Engineer: The target is the ribosomal processing cysteine protease Prp from Bacillota. Its sequence: MTEVVLFRDTEHNIVGYVAEGHSGYGEHGEDIVCAAISVLTQTALLSLNRVCEIREKDIEFELEDGYIRAMLSGDIEAEAREKANIVLGSMTVGLESVAEQYPDFITLKYREVD

The starting binder, a nanobody numbered sequentially along its chain: EVQLQASGGGFVQPGGSLRLSCAASGSISGLLEIGWFRQAPGKEREFVSAILVFFESGSYYADSVKGRFTISRDNSKNTVYLQMNSLRAEDTATYYCAPSLPLGSSGVPAYWGQGTQVTVSS

Folding the sequences together gives this model.
């Protein structure tokens, strides 16, 4: 079971996320769902830098075995923030699709932040 | 097509150090992260450490090696390194490097080349 939390601002844009699953590779027969969530969340993190041109220092992120977290800084320029909204929105569509198709393998939750 | 090749293994006494290299045959810019895995005889492969390709930070470790192993990369050489310090007998294994994903297994055997043997013995 992988837990995913999406953080939203008051305008309903995604500003960050955390995903936590089982540690180790090849365990539990969940490899396809875990791989899908991993690619969605990791590609989003890298795209914030590579596609949105947000500097690494302006992204708060943490990676551990079975864990990924990313949060946008509040000081990001408006143009870069609009690109980030699109990138994180695309990730969210993918995660929602995975959760709909595989409800026994993923929990998707939303939290509001200021 | 990028191939990853692990090297740098050897024999070392407990408490010693080794540095493994993971050399890519070409640009690694298409990979998300590169990980180190190990397999001891009669055991399944296990995760050791991984590093993001594009970020200055973004490395992480299995609990069993935290504080003793350090992963790093040199993008100019398309090479990832694993510095192994304070080695223990239980670190004895064949070590492999491969593309990896953070939340679970992505182990596609076709991408795992020859490993490098690390033997920690008195």
């Amino acid at each position: 079971m992988t837990e995913v939390v999406l953080f939203r601002d008051t305008e309903h844009n995604i500003v960050g996320y955390v995903a936590e699953g089982h540690s180790g590779y090849g365990e539990h027969g969940e490899d396809i769902v875990c791989a899908a969530i991993s690619v969605l969340t990791q590609t989003a993190l890298l795209s914030l830098n590579r596609v949105c041109e947000i500097r690494e220092k302006d992204i708060e992120f943490e990676l551990e075995d079975g864990y990924i977290r990313a949060m946008l800084s509040g000081d990001i320029e408006a143009e870069a923030r609009e690109k980030a909204n699109i990138v994180l929105g695309s990730m969210t569509v993918g995660l929602e699709s995975v959760a709909e198709q595989y409800p026994d393998f993923i929990t998707l939750k939303y939290r509001e932040v200021d | 097509e990028v191939q990853l090749q692990a090297s740098g293994g050897g024999f070392v006494q407990p408490g010693g150090s080794l540095r493994l290299s993971c050399a890519a045959s070409g640009s690694i810019s298409g990979l998300l992260e590169i990980g180190w895995f190990r397999q001891a005889p009669g055991k399944e492969r296990e995760f050791v450490s991984a590093i993001l390709v594009f970020f200055e930070s973004g490395s992480y470790y299995a609990d069993s090696v935290k504080g003793r192993f350090t992963i790093s990369r040199d993008n100019s050489k398309n090479t990832v390194y694993l510095q192994m310090n304070s080695l223990r007998a239980e670190d004895t294994a064949t070590y492999y490097c491969a593309p990896s994903l953070p939340l679970g297994s992505s182990g596609v055997p076709a991408y795992w080349g020859q490993g490098t043997q690390v033997t920690v013995s008195s």

Analyst: Every structure and binding effect here is computed, not measured.

Engineer: The first step is Leu32Phe/Glu33Met/Ser100Gly/Val108Gly. In CDR1, Leu32 lies against target Gln42 and Leu46, and Glu33 hydrogen-bonds to Gln42. In CDR3, Ser100 grazes Gln42 and Val108 has no lasting contact. Does this strengthen, weaken or preserve binding?

Analyst: Weakens it greatly, by this estimate. No reliable bound structure emerges, and the blame cannot be divided among four substitutions. The starting design remains our template.

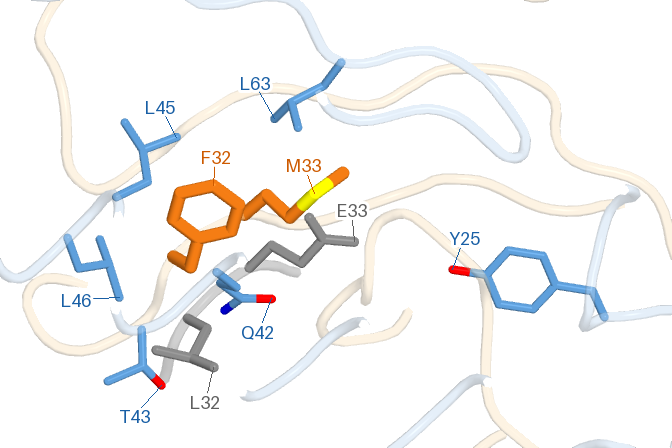
Leu32Phe/Glu33Met near target Gln42 and Leu46, with old side chains gray, new ones orange and target residues blue. Throughout, dashed lines are the polar contacts of just the one model drawn; some don't hold up in repeat predictions, and the text doesn't count them.

Engineer: Take Glu33Gln/Phe54Gln. Glu33 has that bond to Gln42, and Phe54 in CDR2 rests on target Leu46 and Arg50. How would this fare against the template?

Analyst: Likely better, so it becomes the template. Gln33 only brushes Gln42, Gln54 still meets Arg50, and binder Leu32 gains a backbone hydrogen bond to Gln42. Glutamine may suit the exposed, charged Arg50 better than a ring does, but neither substitution is tested alone.

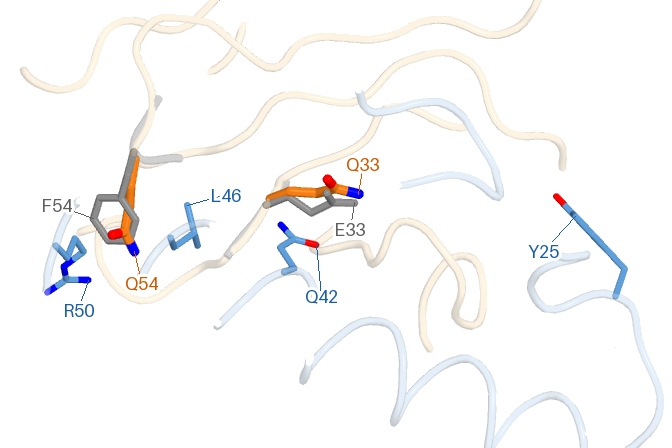
Glu33Gln/Phe54Gln beside target Gln42, Leu46 and Arg50.

Engineer: Should Phe55Val/Gly104His go forward? Phe55 in CDR2 nestles among target Leu45, Leu46, Asn49, Glu56 and Phe61, while Gly104 in CDR3 skims target Ser23 and Gly24.

Analyst: No; it seems to undermine predicted binding badly. Val55 reaches only Leu46 and Glu56 on the target, and His104 meets target Asp31 and Cys34. I suspect valine leaves a largely hydrophobic pocket underfilled, though the histidine may contribute.

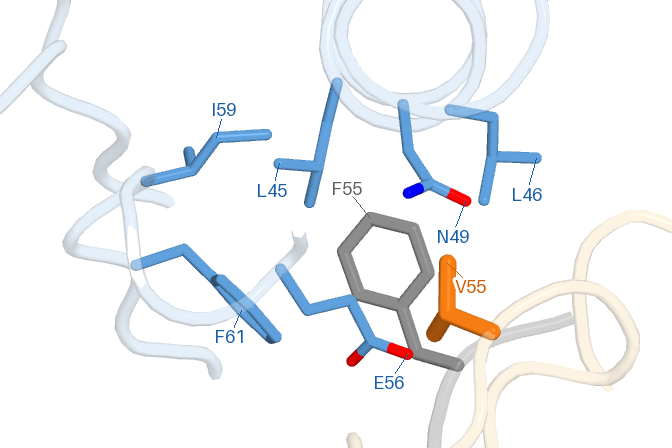
Phe55Val among target Leu45, Leu46, Asn49, Glu56 and Phe61.

Engineer: Would Gly104Asn alone, at that lightly touching position, make the binder better?

Analyst: Probably not; the prediction looks unchanged. Asn104 settles against target Cys34, and binder Leu52 and Pro102 pick up target Phe61 and Leu63, respectively. There seems to be room for a side chain here, but little reward. The template keeps glycine.

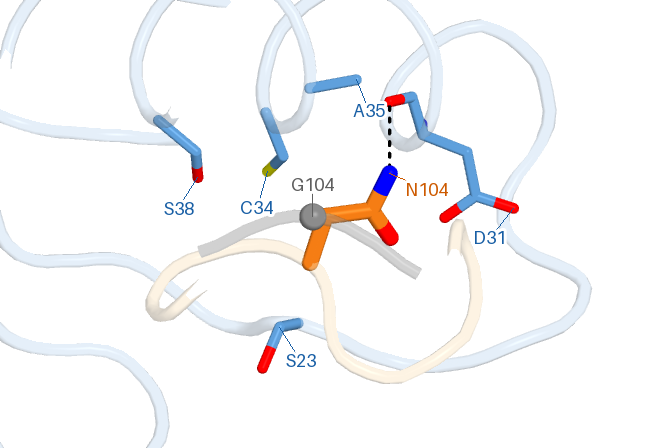
Gly104Asn near target Ser23 and Cys34.

Engineer: What is your verdict on Leu32Lys/Ser57Arg/Pro102Ser/Leu103Ile? Leu32 contacts target Gln42 and Leu46, and Ser57 in CDR2 hydrogen-bonds to target Glu56. In CDR3, Pro102 touches target Ser38 and Gln42 and pairs backbones with Gly66, while Leu103 sits among target Ala19, Glu20, Ile37, Ser38, Gly66 and Tyr67.

Analyst: Unfavourable; predicted binding goes down. The binder shifts, and Arg57 forms a salt bridge with target Glu56. But Lys32 keeps only Leu46, Ser102 loses the Gly66 bond, and Ile103 leaves the pocket, bonding to Gln42 through its backbone. Unseating CDR3 plausibly costs more than the salt bridge returns.

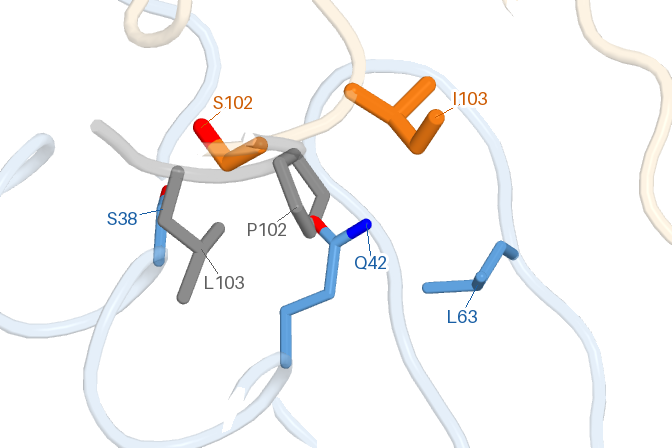
Pro102Ser/Leu103Ile near target Ser38, Gln42 and Leu63, with the old binder laid onto the new pose.

Engineer: What consequence does Ser29Trp/Gln33Asn/Phe55Glu/Leu101Gln have? Ser29 in CDR1 and Gln33 lightly touch target Arg50 and Gln42, respectively. Phe55 fills its pocket, and Leu101 in CDR3 lies along target Ala35, Ser38 and Val39.

Analyst: Predicted binding becomes much weaker, with no dependable placement of the binder. Two hydrophobic contacts turn polar at once, and Glu55 would bring a negative charge near target Glu56. Either could matter.

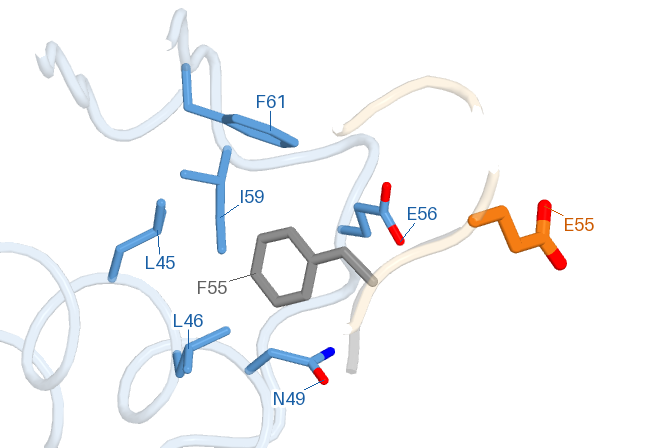
Phe55Glu near target Leu45, Glu56 and Phe61, with the variant laid onto the earlier design's pose.

Engineer: Leu32Asn replaces the leucine against target Gln42 and Leu46. Stronger, weaker or preserved?

Analyst: Preserved, by this estimate, and the template stays. Asn32 holds on to Leu46 but gives up Gln42, including the backbone bond. Those contacts with Gln42 appear dispensable.

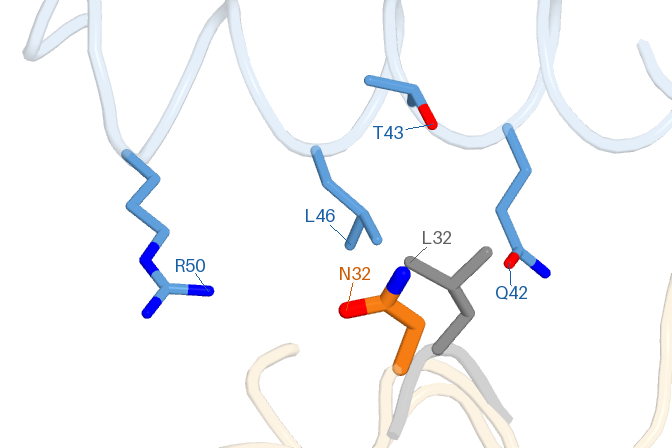
Leu32Asn beside target Gln42 and Leu46.

Engineer: How would Ser29Thr/Leu103Tyr compare with the template? Ser29 grazes target Arg50, and Leu103 occupies the pocket by target Ile37 and Tyr67, its backbone bonded to Ser38.

Analyst: Likely worse. Thr29 still only grazes Arg50. Tyr103 keeps the pocket contacts and adds hydrogen bonds to target Thr2 and the backbones of Glu20 and Gly21. However, binder Leu101 loses Ser38, and binder Leu32 and Leu52 lose contacts with Gln42, although Gln33 gains a bond there. The larger ring may fit only by disturbing its neighbours.

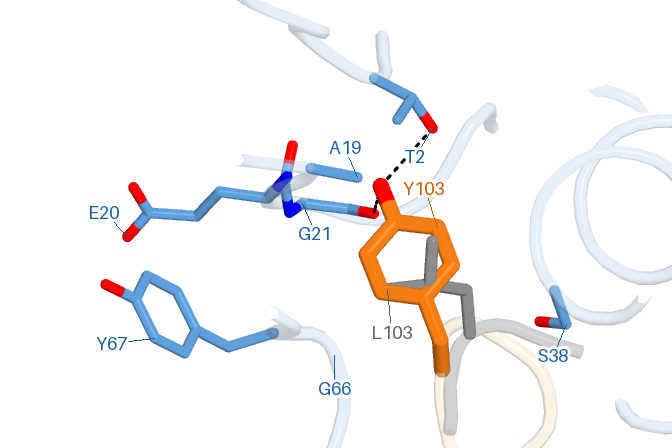
Leu103Tyr among target Thr2, Glu20, Gly21, Ser38 and Tyr67.

Engineer: Should we adopt Leu101Gly/Gly104Pro? Leu101 covers target Ala35, Ser38 and Val39, and Gly104 skims target Ser23 and Gly24.

Analyst: No; it seems to reduce predicted binding. Gly101 hardly reaches Ser38, Pro104 meets target Tyr25, and binder Pro102 loses Ser38. Removing the leucine probably uncovers the target helix, while proline may constrain the loop awkwardly.

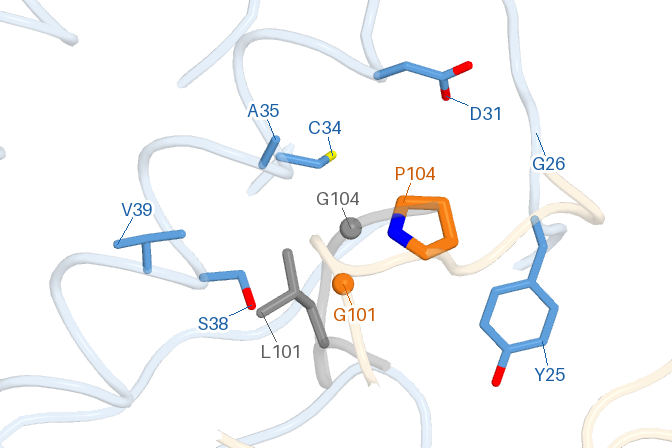
Leu101Gly/Gly104Pro near target Tyr25, Ala35, Ser38 and Val39.

Engineer: Pro102 touches target Ser38 and Gln42 and pairs backbones with Gly66. Would Pro102Leu improve the binder?

Analyst: Probably not; the prediction looks worse. The binder moves, the Gly66 bond disappears, and Leu102 only brushes target Ala35, Ser38 and Gln42. New bonds from binder Gln54 to target Leu46 and Asn49 do not compensate. Leucine may be too bulky for this spot.

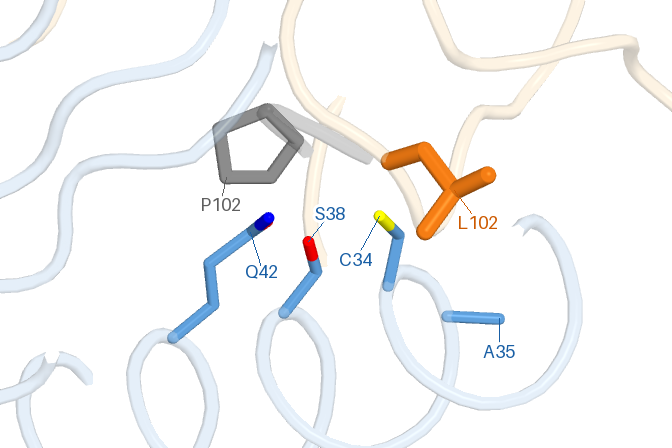
Pro102Leu near target Ala35, Ser38 and Gln42, with the old binder laid onto the new pose.

Engineer: And your verdict on Ser57Leu/Leu101Tyr/Gly104Asp/Ser105Phe? Ser57 bonds to target Glu56, Leu101 lies on the target helix, Gly104 makes faint contact, and Ser105 in CDR3 has no steady partner.

Analyst: Unfavourable; computed binding falls. Leu57 keeps the backbone bond to target Glu56 but loses the side-chain one, and Tyr101 loses target Ala35. Asp104 reaches target His28 and Gly29, and Phe105 meets target Asp65 and Gly66. These additions seem not to repay the losses, though no single cause stands out.

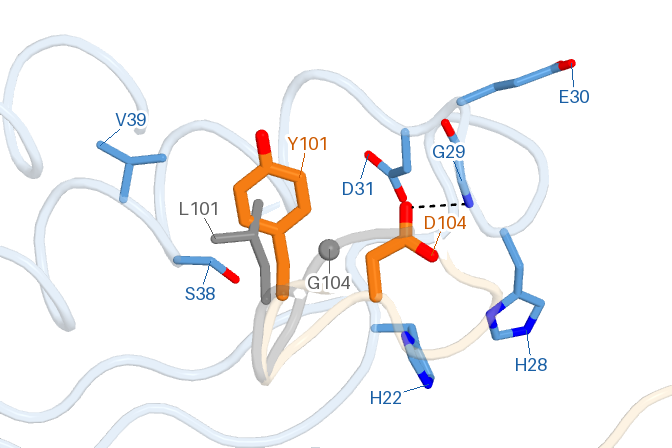
Leu101Tyr/Gly104Asp near target His28, Gly29, Ser38 and Val39.

Engineer: What does Gln33Tyr/Phe55Asp do? Gln33 brushes target Gln42, and Phe55 is tucked between target Leu45, Leu46 and Phe61.

Analyst: Binding is predicted to become far weaker, and no credible complex forms. Burying a short, charged aspartate in that pocket is probably costly, although Tyr33 cannot be cleared.

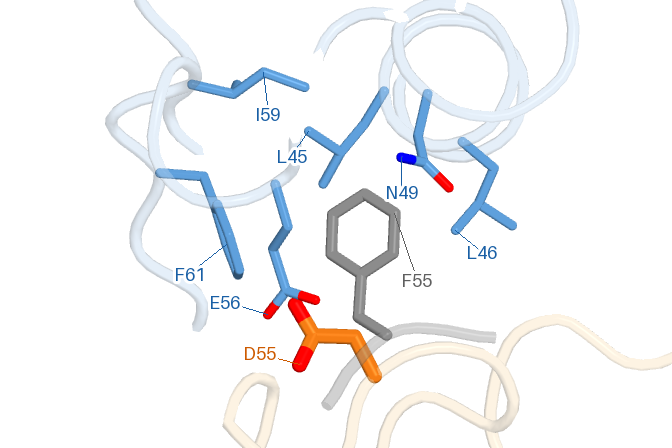
Phe55Asp near target Leu45, Leu46 and Phe61, with the variant laid onto the earlier design's pose.

Engineer: Consider Leu52Ile/Phe55Ser/Ser57Gly/Ser106Glu. Leu52 in CDR2 touches target Gln42 and Leu63, Phe55 is in its pocket, Ser57 bonds to target Glu56, and Ser106 in CDR3 grazes target Tyr25. What is your estimate?

Analyst: It weakens binding sharply, by this estimate, leaving the binder's position uncertain. Losing the ring at 55 is again the common thread, but three other substitutions accompany it.

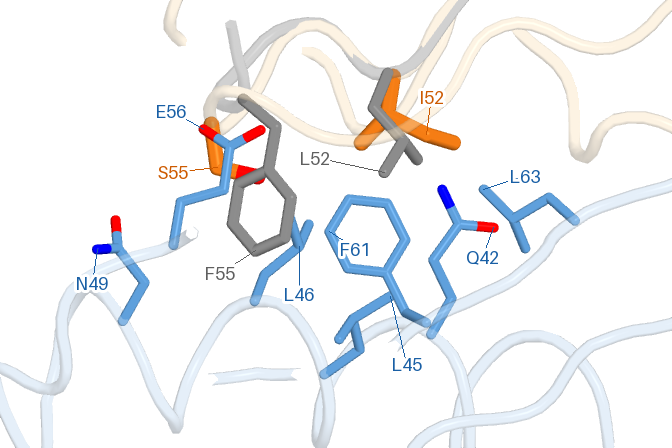
Leu52Ile/Phe55Ser near target Gln42, Leu45, Phe61 and Leu63, with the variant laid onto the earlier design's pose.

Engineer: Ser105 has no lasting contact with the target. How would Ser105Trp fare?

Analyst: Likely worse than the template. Trp105 merely skims target Gly29, Cys34 and Ser38. Around target Gln42, binder Gln33 gains a bond while Leu32 and Leu52 lose contacts. The ring seems to find no pocket, but the contacts do not clearly explain the drop.

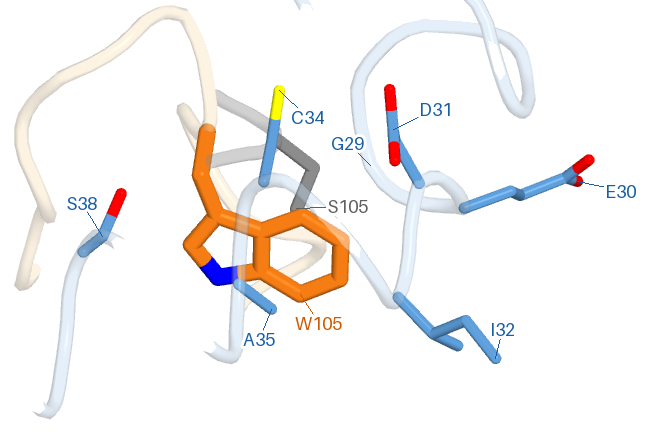
Ser105Trp near target Gly29, Cys34 and Ser38.

Engineer: Should Phe55Pro go forward, replacing the ring that spans target Leu45, Leu46, Asn49, Glu56 and Phe61?

Analyst: No; predicted binding collapses, with no trustworthy bound arrangement. This time position 55 changes alone. Proline could also distort the loop, but valine, glutamate, aspartate and serine all appear in heavy losses too, which suggests the pocket needs a large hydrophobic side chain.

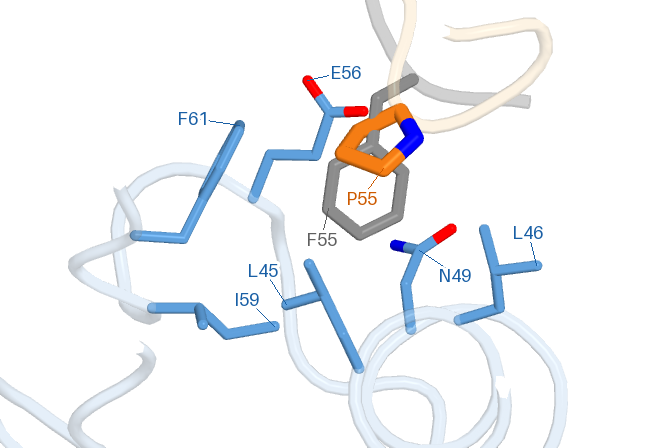
Phe55Pro near target Leu45, Leu46 and Phe61, with the variant laid onto the earlier design's pose.

Engineer: Would Leu32Phe alone make the binder better? Leu32 rests on target Gln42 and Leu46, with a backbone bond to Gln42.

Analyst: Probably, yes; it is predicted to help and joins the template. Phe32 keeps those contacts and extends to target Val39. Binder Gln33 bonds to Gln42, and Pro102 gains target Leu63 and Ile68. Since asparagine is neutral here, the benefit may come from the ring's extra reach along the helix. The loss in the first step probably reflects its companions or the earlier template.

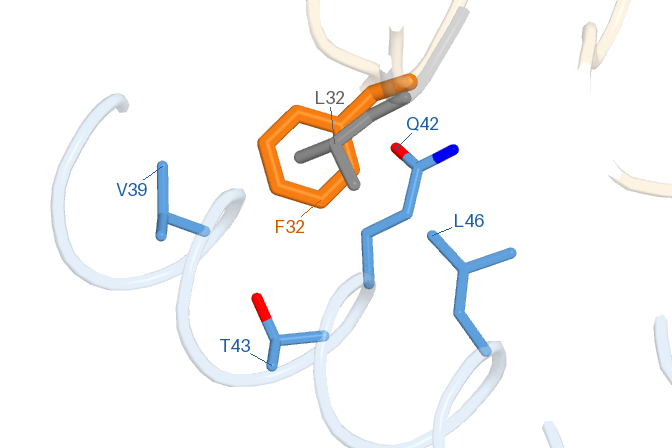
Leu32Phe against target Val39, Gln42 and Leu46.

Engineer: What verdict for Gln33Ser/Pro102Leu? Gln33 now bonds to target Gln42, and Pro102 touches target Ser38, Leu63 and Ile68 while bonding to Gly66.

Analyst: Strongly unfavourable; predicted binding drops a long way. Ser33 scarcely reaches Gln42, and binder Gln54 loses a bond to target Arg50. Yet Leu102 keeps the Gly66 bond, gains a backbone bond to Gln42 and meets target Tyr67 and Ile68. The contacts do not explain so large a fall, though leucine at 102 also hurts alone.

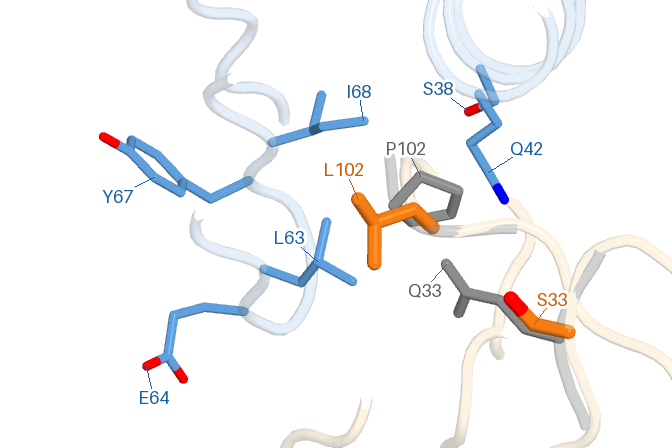
Gln33Ser/Pro102Leu near target Gln42, Tyr67 and Ile68.

Engineer: What consequence does Leu52Met/Ser100Thr/Pro102Ala/Gly107Arg have? Leu52 now lies against target Phe61 and Leu63, and Pro102 has the contacts just described. Ser100 and Gly107, both in CDR3, have no steady partners.

Analyst: Predicted binding becomes stronger, and all four enter the template. Met52 touches target Leu45 and Leu63. Ala102 keeps the Gly66 bond and adds a backbone bond to target Gln42, which binder Gln33 releases. Thr100 and Arg107 make no lasting contact. Alanine may offer the backbone NH that proline lacks without leucine's bulk, and flexible methionine may fit its hydrophobic patch better, but neither is isolated.

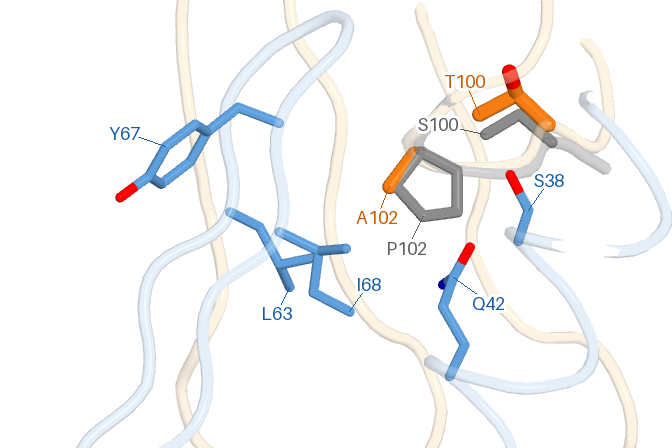
Ser100Thr/Pro102Ala near target Ser38, Gln42 and Leu63.

Engineer: Leu103 sits among target Ala19, Ile37, Ser38, Gly66 and Tyr67, its backbone bonded to Ser38. Does Leu103Gln strengthen, weaken or preserve binding?

Analyst: Weakens it, by this estimate, so leucine stays. Gln103 touches Gly66 and bonds to the backbone of Tyr67, but leaves Ala19, Ile37 and Ser38. Binder Leu101 loses target Ala35 and Ser38, and Ala102 loses its bond to Gln42. The leucine appears to anchor this whole stretch of CDR3.

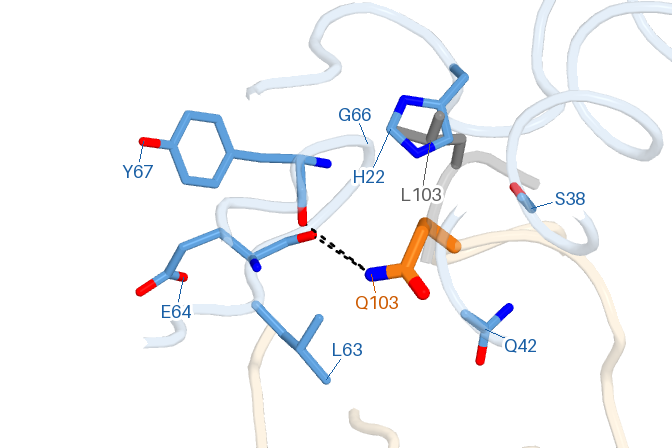
Leu103Gln near target Ser38, Gly66 and Tyr67.

Engineer: Which design comes out best overall?

Analyst: The one carrying Leu32Phe/Glu33Gln/Leu52Met/Phe54Gln/Ser100Thr/Pro102Ala/Gly107Arg. It is predicted to bind far better than the start, with a confidently modelled interface.

Its sequence: EVQLQASGGGFVQPGGSLRLSCAASGSISGLFQIGWFRQAPGKEREFVSAIMVQFESGSYYADSVKGRFTISRDNSKNTVYLQMNSLRAEDTATYYCAPTLALGSSRVPAYWGQGTQVTVSS

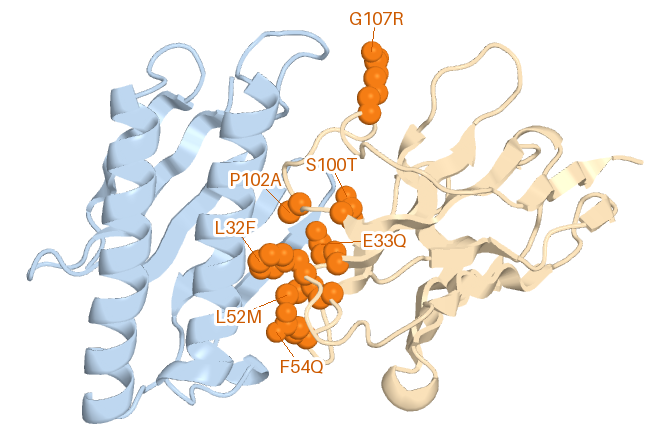
The final complex, with the target pale blue, the binder pale orange and side chains that differ from the start as orange spheres.

Engineer: So what does this target want from a binder?

Analyst: The predictions favor two hydrophobic anchors: binder Phe55 in the pocket around target Leu45, Leu46 and Phe61, and binder Leu103 among target Ala19, Ile37 and Tyr67. Along the target helix, they favor an aromatic ring at binder position 32 and leucine at 101. At 102, a small residue whose backbone bonds to target Gly66 and Gln42 appears suitable. Methionine at 52 and glutamines at 33 and 54 belong to favored combinations, without individual proof. Binder framework residues Phe47, Tyr60 and Lys66 meet target Leu63 to Asp65, including a salt bridge to Glu64, but are never varied.

The predictions argue against small or charged residues at 55, polar or reshaped side chains at 103, leucine at 102 and tryptophan at 105. Extra hydrogen bonds or salt bridges seem to be worth little when they come at the cost of the packing around the anchors.